# Nanobody mutations against a Loigolactobacillus DUF1659 protein

The target was the DUF1659 domain-containing protein from Loigolactobacillus.

Target sequence: MKNWIKTNVEIKVAGDNIATEASRIFHDVKADVTDAQLDQLGQVVEDLSDDTYVAAVVVNYQRHEAGAVA

Starting nanobody (VHH), numbered sequentially rather than by an antibody scheme: EVQVVESGGGLVQPGGSLRLSCAASGFTFSLGIDLMAWYRQAPGNQHERVAIIFQDGSTNYPDSVKGRFTISRDNAKNTGYLQMNSLKSEDTAVYYCARLGDDEDDDAIGVYWGQGTQVTVSS

Folding the sequences together gives this model.
């Protein structure tokens, strides 16, 4: 990775009244979040919100400086 | 060790108000995120979530308490709150704070619960 800025995690859930997936967005998660940690977070969201954990989407933001050597 | 401690419960008349506090200590945030909920349990009943607040500040409440209860937090003090207004006898229960966190020994992500604080609404 060149110049990491931030990572967001979107926990996708479905509930009794949700026709499509809804998102719970967690900003500024550490860059090296693991699949196990994503599933643990998803399970926490499910347990606390009564929605069903469906998926996690990891969004990484990176900056490339002009003239930088990788 | 993560510890979660509730306070602010007590005896109150119907129509009254209480403010519960949820202090946390020993937290390790391997993900850098915070999520908190309040639950209650009356004798013989299943626990019921009465409020949740996400990292972005969004909240959700069941219809039984909507408009009467407000969850909030003060991140600088690592403390959450539940403001309970217009209390009814049916609100009588032990109230529990639940916090997202991880065990400092193994970084496992889970929910940490306090021991509870009793709220009694009685005339």
């Amino acid at each position: 990775m060149k110049n990491w800025i931030k990572t967001n995690v979107e926990i996708k859930v479905a509930g009794d009244n949700i026709a499509t997936e809804a998102s719970r967005i967690f900003h500024d998660v550490k860059a090296d979040v693991t699949d196990a940690q994503l599933d643990q977070l998803g399970q926490v969201v499910e347990d606390l919100s009564d929605d069903t954990y469906v998926a996690a989407v990891v969004v990484n933001y990176q900056r490339h400086e002009a003239g930088a050597v990788a | 060790e993560v510890q979660v401690v509730e306070s602010g419960g007590g005896l109150v008349q119907p129509g009254g108000s209480l403010r519960l506090s949820c202090a946390a200590s020993g937290f390790t945030f391997s993900l850098g995120i915070d999520l908190m909920a309040w639950y209650r349990q009356a004798p013989g009943n299943q626990h019921e979530r009465v409020a949740i607040i996400f990292q972005d500040g969004s909240t959700n409440y069941p219809d039984s308490v909507k408009g009467r209860f407000t969850i909030s937090r003060d991140n600088a003090k690592n403390t959450g709150y539940l403001q309970m207004n217009s209390l009814k006898s049916e609100d009588t229960a032990v109230y529990y704070c639940a916090r997202l966190g991880d065990d400092e020994d193994d970084d496992a992500i889970g929910v940490y619960w306090g021991q509870g604080t009793q709220v009694t609404v009685s005339s």

Every structure and outcome here came from computational prediction, not from laboratory measurement.

## The nanobody's CDR loops

The first variant, F54L+I109F, was a poorer predicted binder than the starting nanobody. It exchanged a ring for an aliphatic side chain in CDR2 and did the opposite in CDR3. Neither sequence could be placed reliably on the target, so no contacts explained the difference. The start remained the parent sequence, the best design so far and the basis of the next variant.

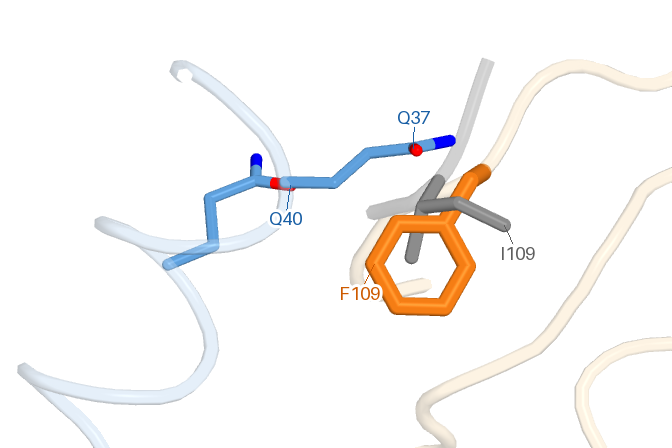
I109F near target Q37 and Q40, with the old binder laid onto the new pose, the old side chain gray, the new one orange and target residues blue. These views use one predicted model apiece and draw its polar contacts as dashes; the text counts only contacts that most of the models share.

I52T+L100I left predicted binding about the same and was not kept. With a smaller, polar side chain in CDR2 and a differently branched one in CDR3, the nanobody's position on the target was still uncertain.

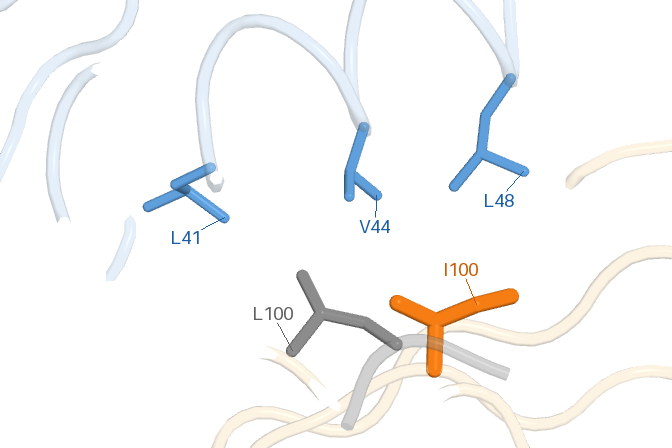
L100I with target L41, V44 and L48.

With L35I+L100A, the modelled interface improved, and this variant became the parent sequence. A well-defined pose emerged, in which CDR1 residue I35 rested against target F26 and L48, while A100 in CDR3 only grazed target V44 and L48. Shortening residue 100 may have let this hydrophobic surface approach, although its effect could not be separated from the change of branching at 35.

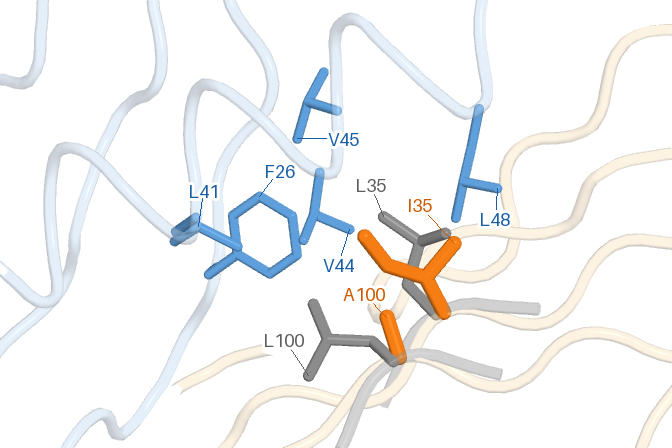
L35I+L100A with target F26, L41, V44, V45 and L48.

S58D+V111I was predicted to improve binding and was carried forward. In CDR2, the serine's hydrogen bond to target R24 became a salt bridge. In CDR3, the larger I111 kept the valine's packing against target V44 and L48 and also reached D47. Either charge pairing or fuller coverage of the helix could have helped. Binder Q55 meanwhile moved its hydrogen bond from the backbone of target H27 to that of I25.

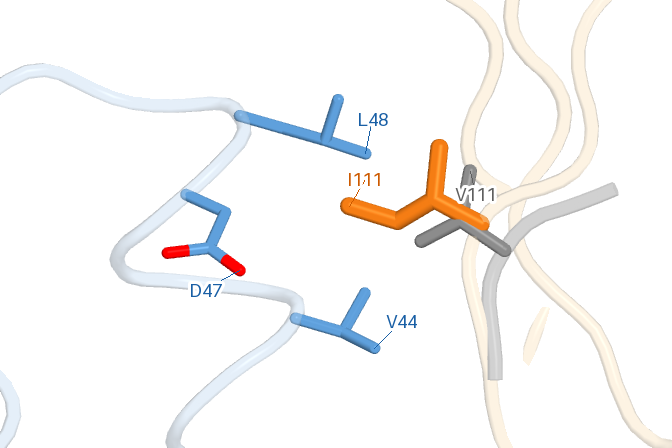
V111I with target V44, D47 and L48.

## CDR1 and the target's F26 to K30 stretch

L31F+Q55D was predicted to be tolerated, with no clear gain, and the parent sequence stayed. Binder L31 had touched target K30, and the phenylalanine extended to V29 and Q37 as well. In CDR2, D55 still lay against target F26 but lacked the glutamine's hydrogen bond to the I25 backbone. The changes may have offset each other, or neither may have mattered much.

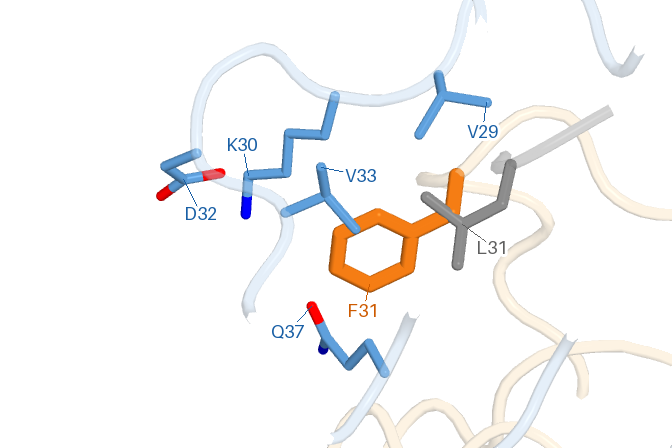
L31F with target V29, K30, D32, V33 and Q37.

The modelled interface deteriorated with I33F+I35T, which was dropped. In the parent sequence, I33 had contacted target F26 and L41, and I35 had contacted F26 and L48, but the variant had no dependable pose. A bulky ring at 33 might have crowded this patch, and threonine at 35 would have offered it less hydrophobic surface.

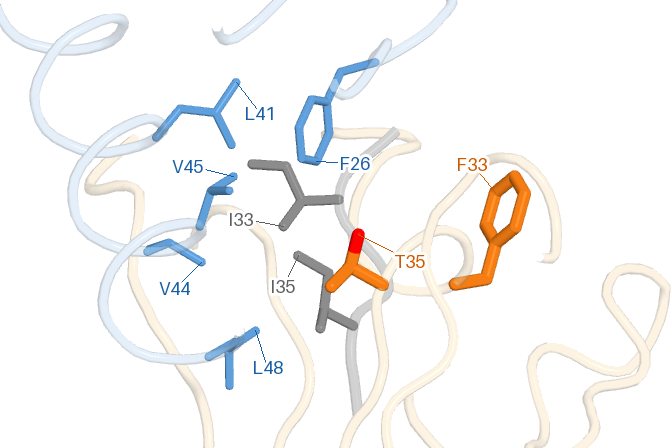
I33F+I35T with target F26, L41, V44, V45 and L48.

S30D+L31F made little difference to predicted binding and was not retained. Binder S30 had only brushed target D28 and V29, whereas D30 lay against K30 and formed a backbone-to-backbone hydrogen bond with it. F31 spread beyond target K30 to V29, V33 and Q37, and Q55 switched its hydrogen bond back to the target H27 backbone. Again, a variant with broader contact at 31 had brought no evident advantage.

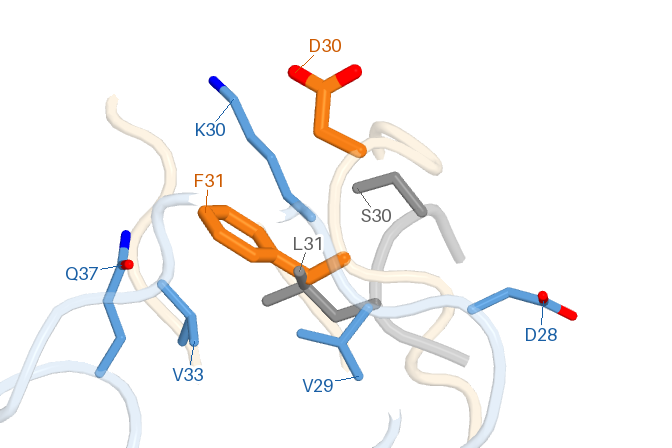
S30D+L31F with target D28, V29, K30, V33 and Q37.

G32S+I35Q was predicted to impair binding and was discarded. The nanobody could no longer be placed with confidence. Glutamine put a polar amide where I35 had met target F26 and L48, a plausible mismatch. However, G32 had been in light contact with target F26 and H27, and giving it a side chain could also have cost space or backbone freedom.

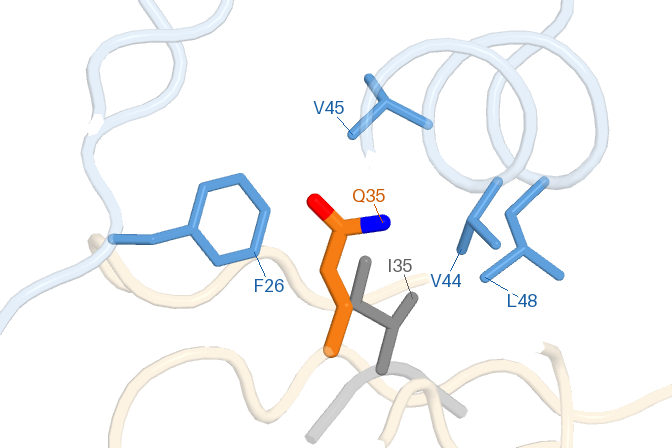
I35Q with target F26, V44, V45 and L48.

T28D+L31S+A108R gave a better predicted binder and became the parent sequence. Neither T28 nor A108 had engaged the target consistently. Now D28 formed a salt bridge with target K30, and R108 in CDR3 leaned on Q40. The small S31 kept the contact with K30, while Q55 lost its packing against target F26 and its hydrogen bond to I25. The new charge pair was a plausible contributor, but no mutation was tested alone.

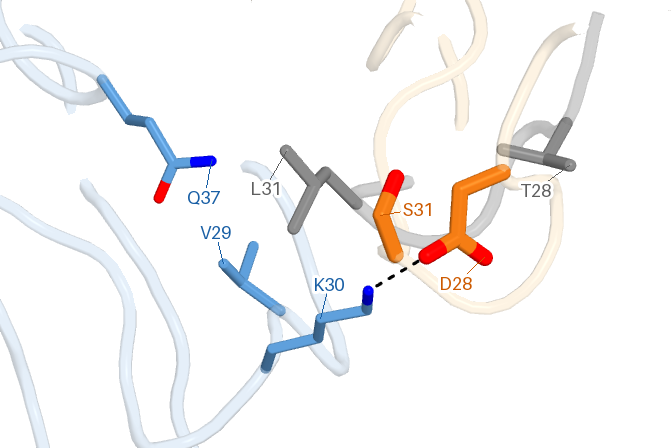
T28D+L31S with target V29, K30 and Q37.

## CDR3 at the Q37 to L41 helix, and CDR2 at R24

F54Q+I109L was predicted to be severely damaging and was rejected. F54 had rested on target R24, while I109 had fitted against Q37, Q40 and L41 and made a backbone hydrogen bond to Q40. No reliable pose survived. Leucine is as large as isoleucine but branches differently, so it may have fitted the helix less well; losing the ring beside R24 could equally have been responsible.

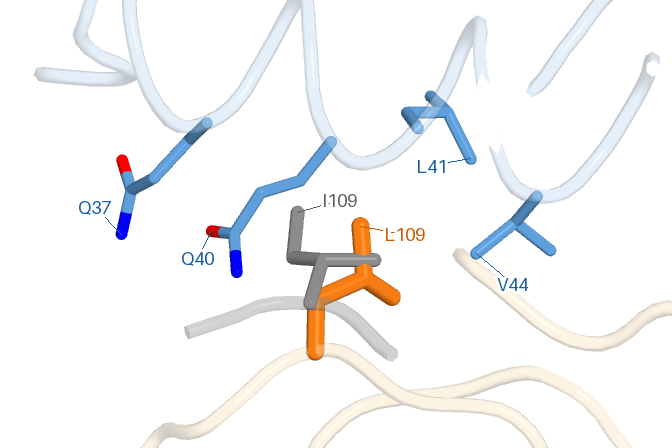
I109L with target Q37, Q40, L41 and V44.

The modelled interface was about as good with D58F+D107K, and the parent sequence was unchanged. F58 replaced the salt bridge to target R24 with packing, suggesting that this charge pair was not essential. K107 put a positive charge near target K30, normally unfavorable, but preserved the backbone hydrogen bond to Q37, which needs no particular side chain.

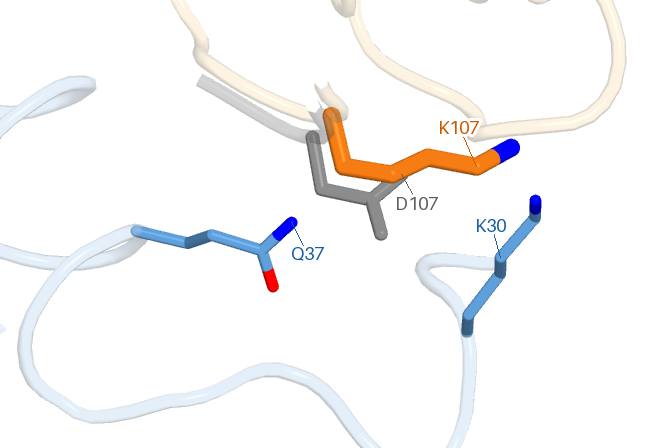
D107K with target K30 and Q37.

D102N+I109Y was a poorer predicted binder and was set aside. In CDR3, N102 lost the aspartate's faint contacts with target K30 and Q37. Y109 kept the isoleucine's packing partners and its backbone hydrogen bond to Q40, and binder I33 gained contact with target F26. These contacts did not readily explain the decline.

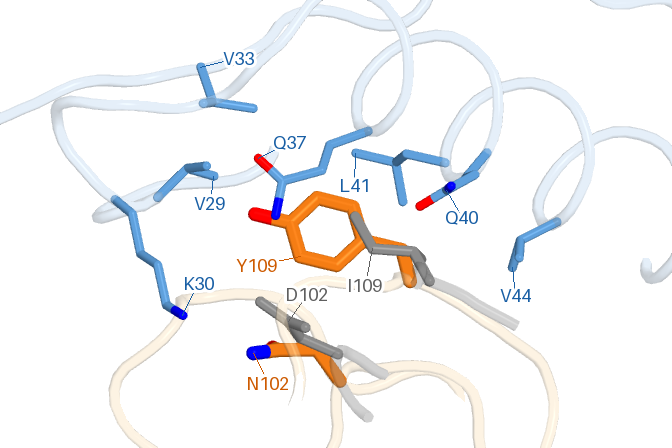
D102N+I109Y with target residues including K30, Q37, Q40 and L41.

S30G+I109N was predicted to impair binding greatly and was not kept. The pose became uncertain. In CDR1, S30 had only skimmed target D28 and K30, so the likelier cause was replacing I109 with a polar side chain beside target L41. Extra loop flexibility from the glycine could not be excluded.

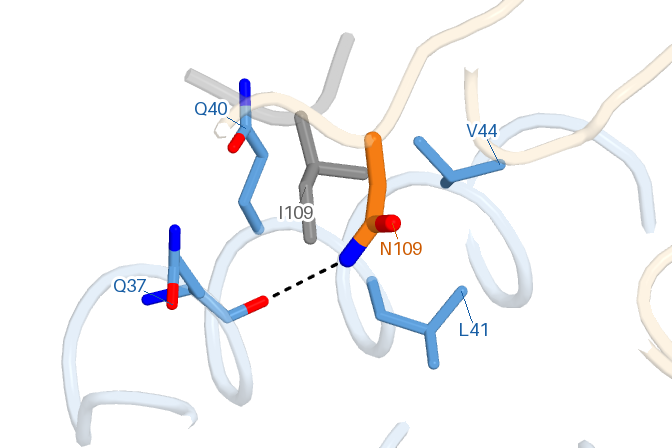
I109N with target Q37, Q40, L41 and V44.

## The F26 and L48 patch and the polar rim

D28T+I35L+R108D was predicted to be tolerated but did not replace the parent sequence. T28 gave up the salt bridge to target K30, L35 met V45 as well as F26 and L48, and D108 hydrogen-bonded to Q40 where arginine had packed. The pose shifted: binder F29 reached target V29, D34 contacted F26 and hydrogen-bonded to the H27 backbone, and I33 left L41. These new contacts may have compensated for the losses. Leucine evidently could serve at 35, hinting that L100A had mattered in the earlier pair.

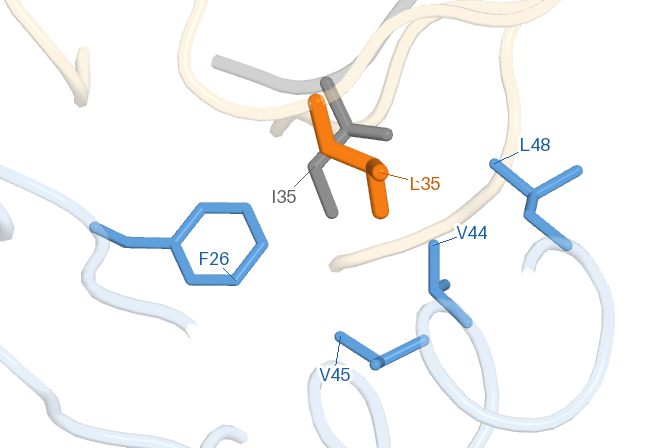
I35L with target F26, V44, V45 and L48, the old binder laid onto the new pose.

D102A+D107G was predicted to be advantageous, and both mutations were carried forward. A102 lost the aspartate's marginal contacts with target K30 and Q37, while G107 retained the backbone hydrogen bond to Q37. No new contact accounted for the gain. Removing two carboxylates from a very acidic CDR3 might have eased repulsion within the loop, or glycine might have relaxed its backbone.

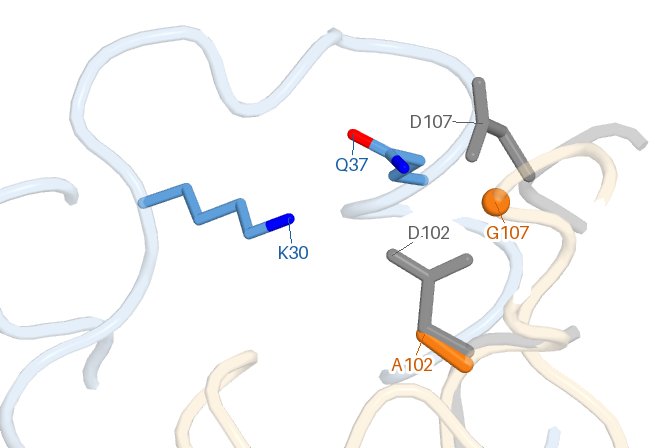
D102A+D107G with target K30 and Q37.

With I35N+I52T, the modelled interface deteriorated, so the parent sequence stood. N35 still touched target F26 but no longer L48. T52 stayed against L48 and added a hydrogen bond to its backbone. In the binder framework, Y39 traded packing against L48 for a hydrogen bond to the target D47 backbone, and R49 gained packing with L48 and S49. The additions apparently did not make up for poorer hydrophobic coverage of L48 by residues 35 and 39.

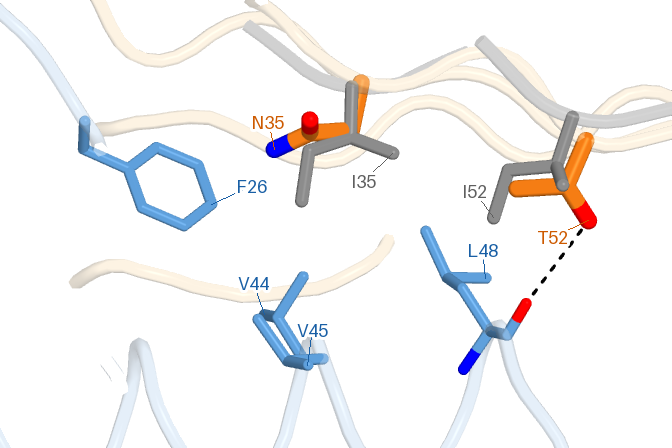
I35N+I52T with target F26, V44, V45 and L48.

## Around target R24 and Q40

D34F+F54Y was predicted to improve binding and became the parent sequence. In CDR1, D34 had lacked a stable target contact, and F34 made only a glancing one with F26. Y54 lay against target R24 as the phenylalanine had, and binder Q55 gained packing with H27. Removing a charge near the hydrophobic patch may have helped, but these modest contact changes left the cause unclear.

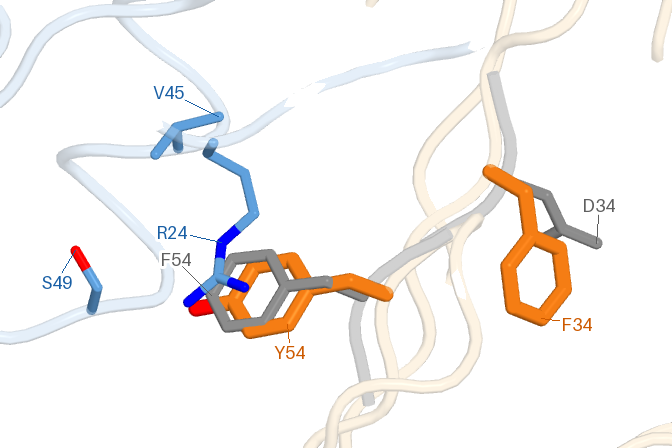
D34F+F54Y with target R24, V45 and S49.

R108Q+I109S+G110V produced a far poorer predicted binder and was discarded. S109 still touched target L41 but lost the isoleucine's packing with Q37 and Q40 and its backbone hydrogen bond to Q40. Binder G107 also lost its bond to Q37, and Q55 its packing with H27. Q108 met Q40 more fully than arginine had, V110 grazed target V44 just as glycine had, and binder R49 and I52 gained contact with S49. Shrinking residue 109 probably loosened CDR3 on the helix, though valine at 110 may also have constrained the loop.

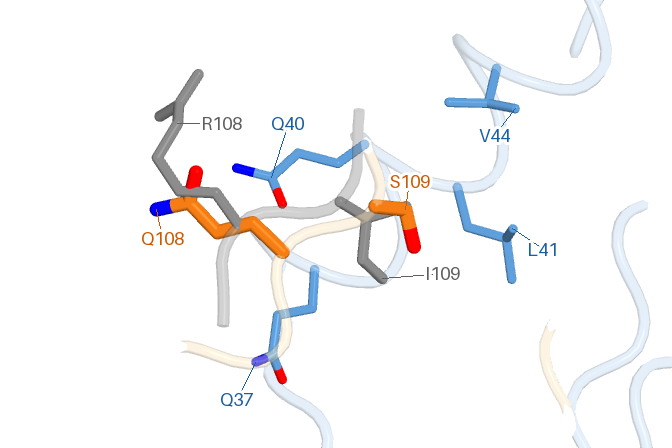
R108Q+I109S with target Q37, Q40, L41 and V44.

## The whole interface

The best design was the parent sequence established by D34F+F54Y, a far better predicted binder than the start, with a confidently modelled interface. It carried T28D+L31S+D34F+L35I+F54Y+S58D+L100A+D102A+D107G+A108R+V111I.

Final sequence: EVQVVESGGGLVQPGGSLRLSCAASGFDFSSGIFIMAWYRQAPGNQHERVAIIYQDGDTNYPDSVKGRFTISRDNAKNTGYLQMNSLKSEDTAVYYCARAGADEDDGRIGIYWGQGTQVTVSS

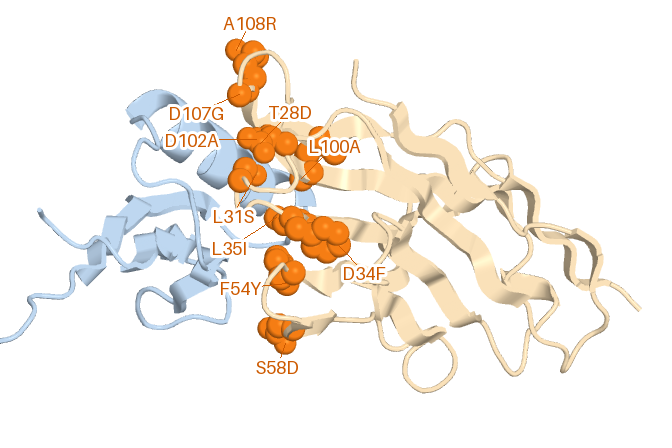
The final complex, with the target pale blue, the binder pale orange and side chains that differ from the start as orange spheres.

The predictions favored aliphatic side chains over the target's hydrophobic surface. In the final model, binder I33 covered target V29 and L41, I35 covered F26 and L48, I109 covered Q37, Q40 and L41, and I111 covered V44 and L48. Binder Y39 and I52 also enclosed L48. Position 35 accepted isoleucine or leucine, and a small alanine at 100 accompanied the first well-defined pose.

Around this core, the favored design paired binder D28 with target K30, D58 with R24, and R49 with D50, although variants lacking either of the first two pairs were tolerated. It kept an aromatic ring at 54 against R24 and carried fewer acidic residues in CDR3. Hydrogen bonds involving backbone atoms linked binder R49, Q55, G107 and I109 to target L48, H27, Q37 and Q40, respectively.

The predictions argued most consistently against polar residues at 35 and against replacing I109, since variants with phenylalanine, leucine, tyrosine, asparagine or serine at 109 all fared worse. Each of those mutations came with others, so both warnings rested on a recurring pattern rather than an isolated test.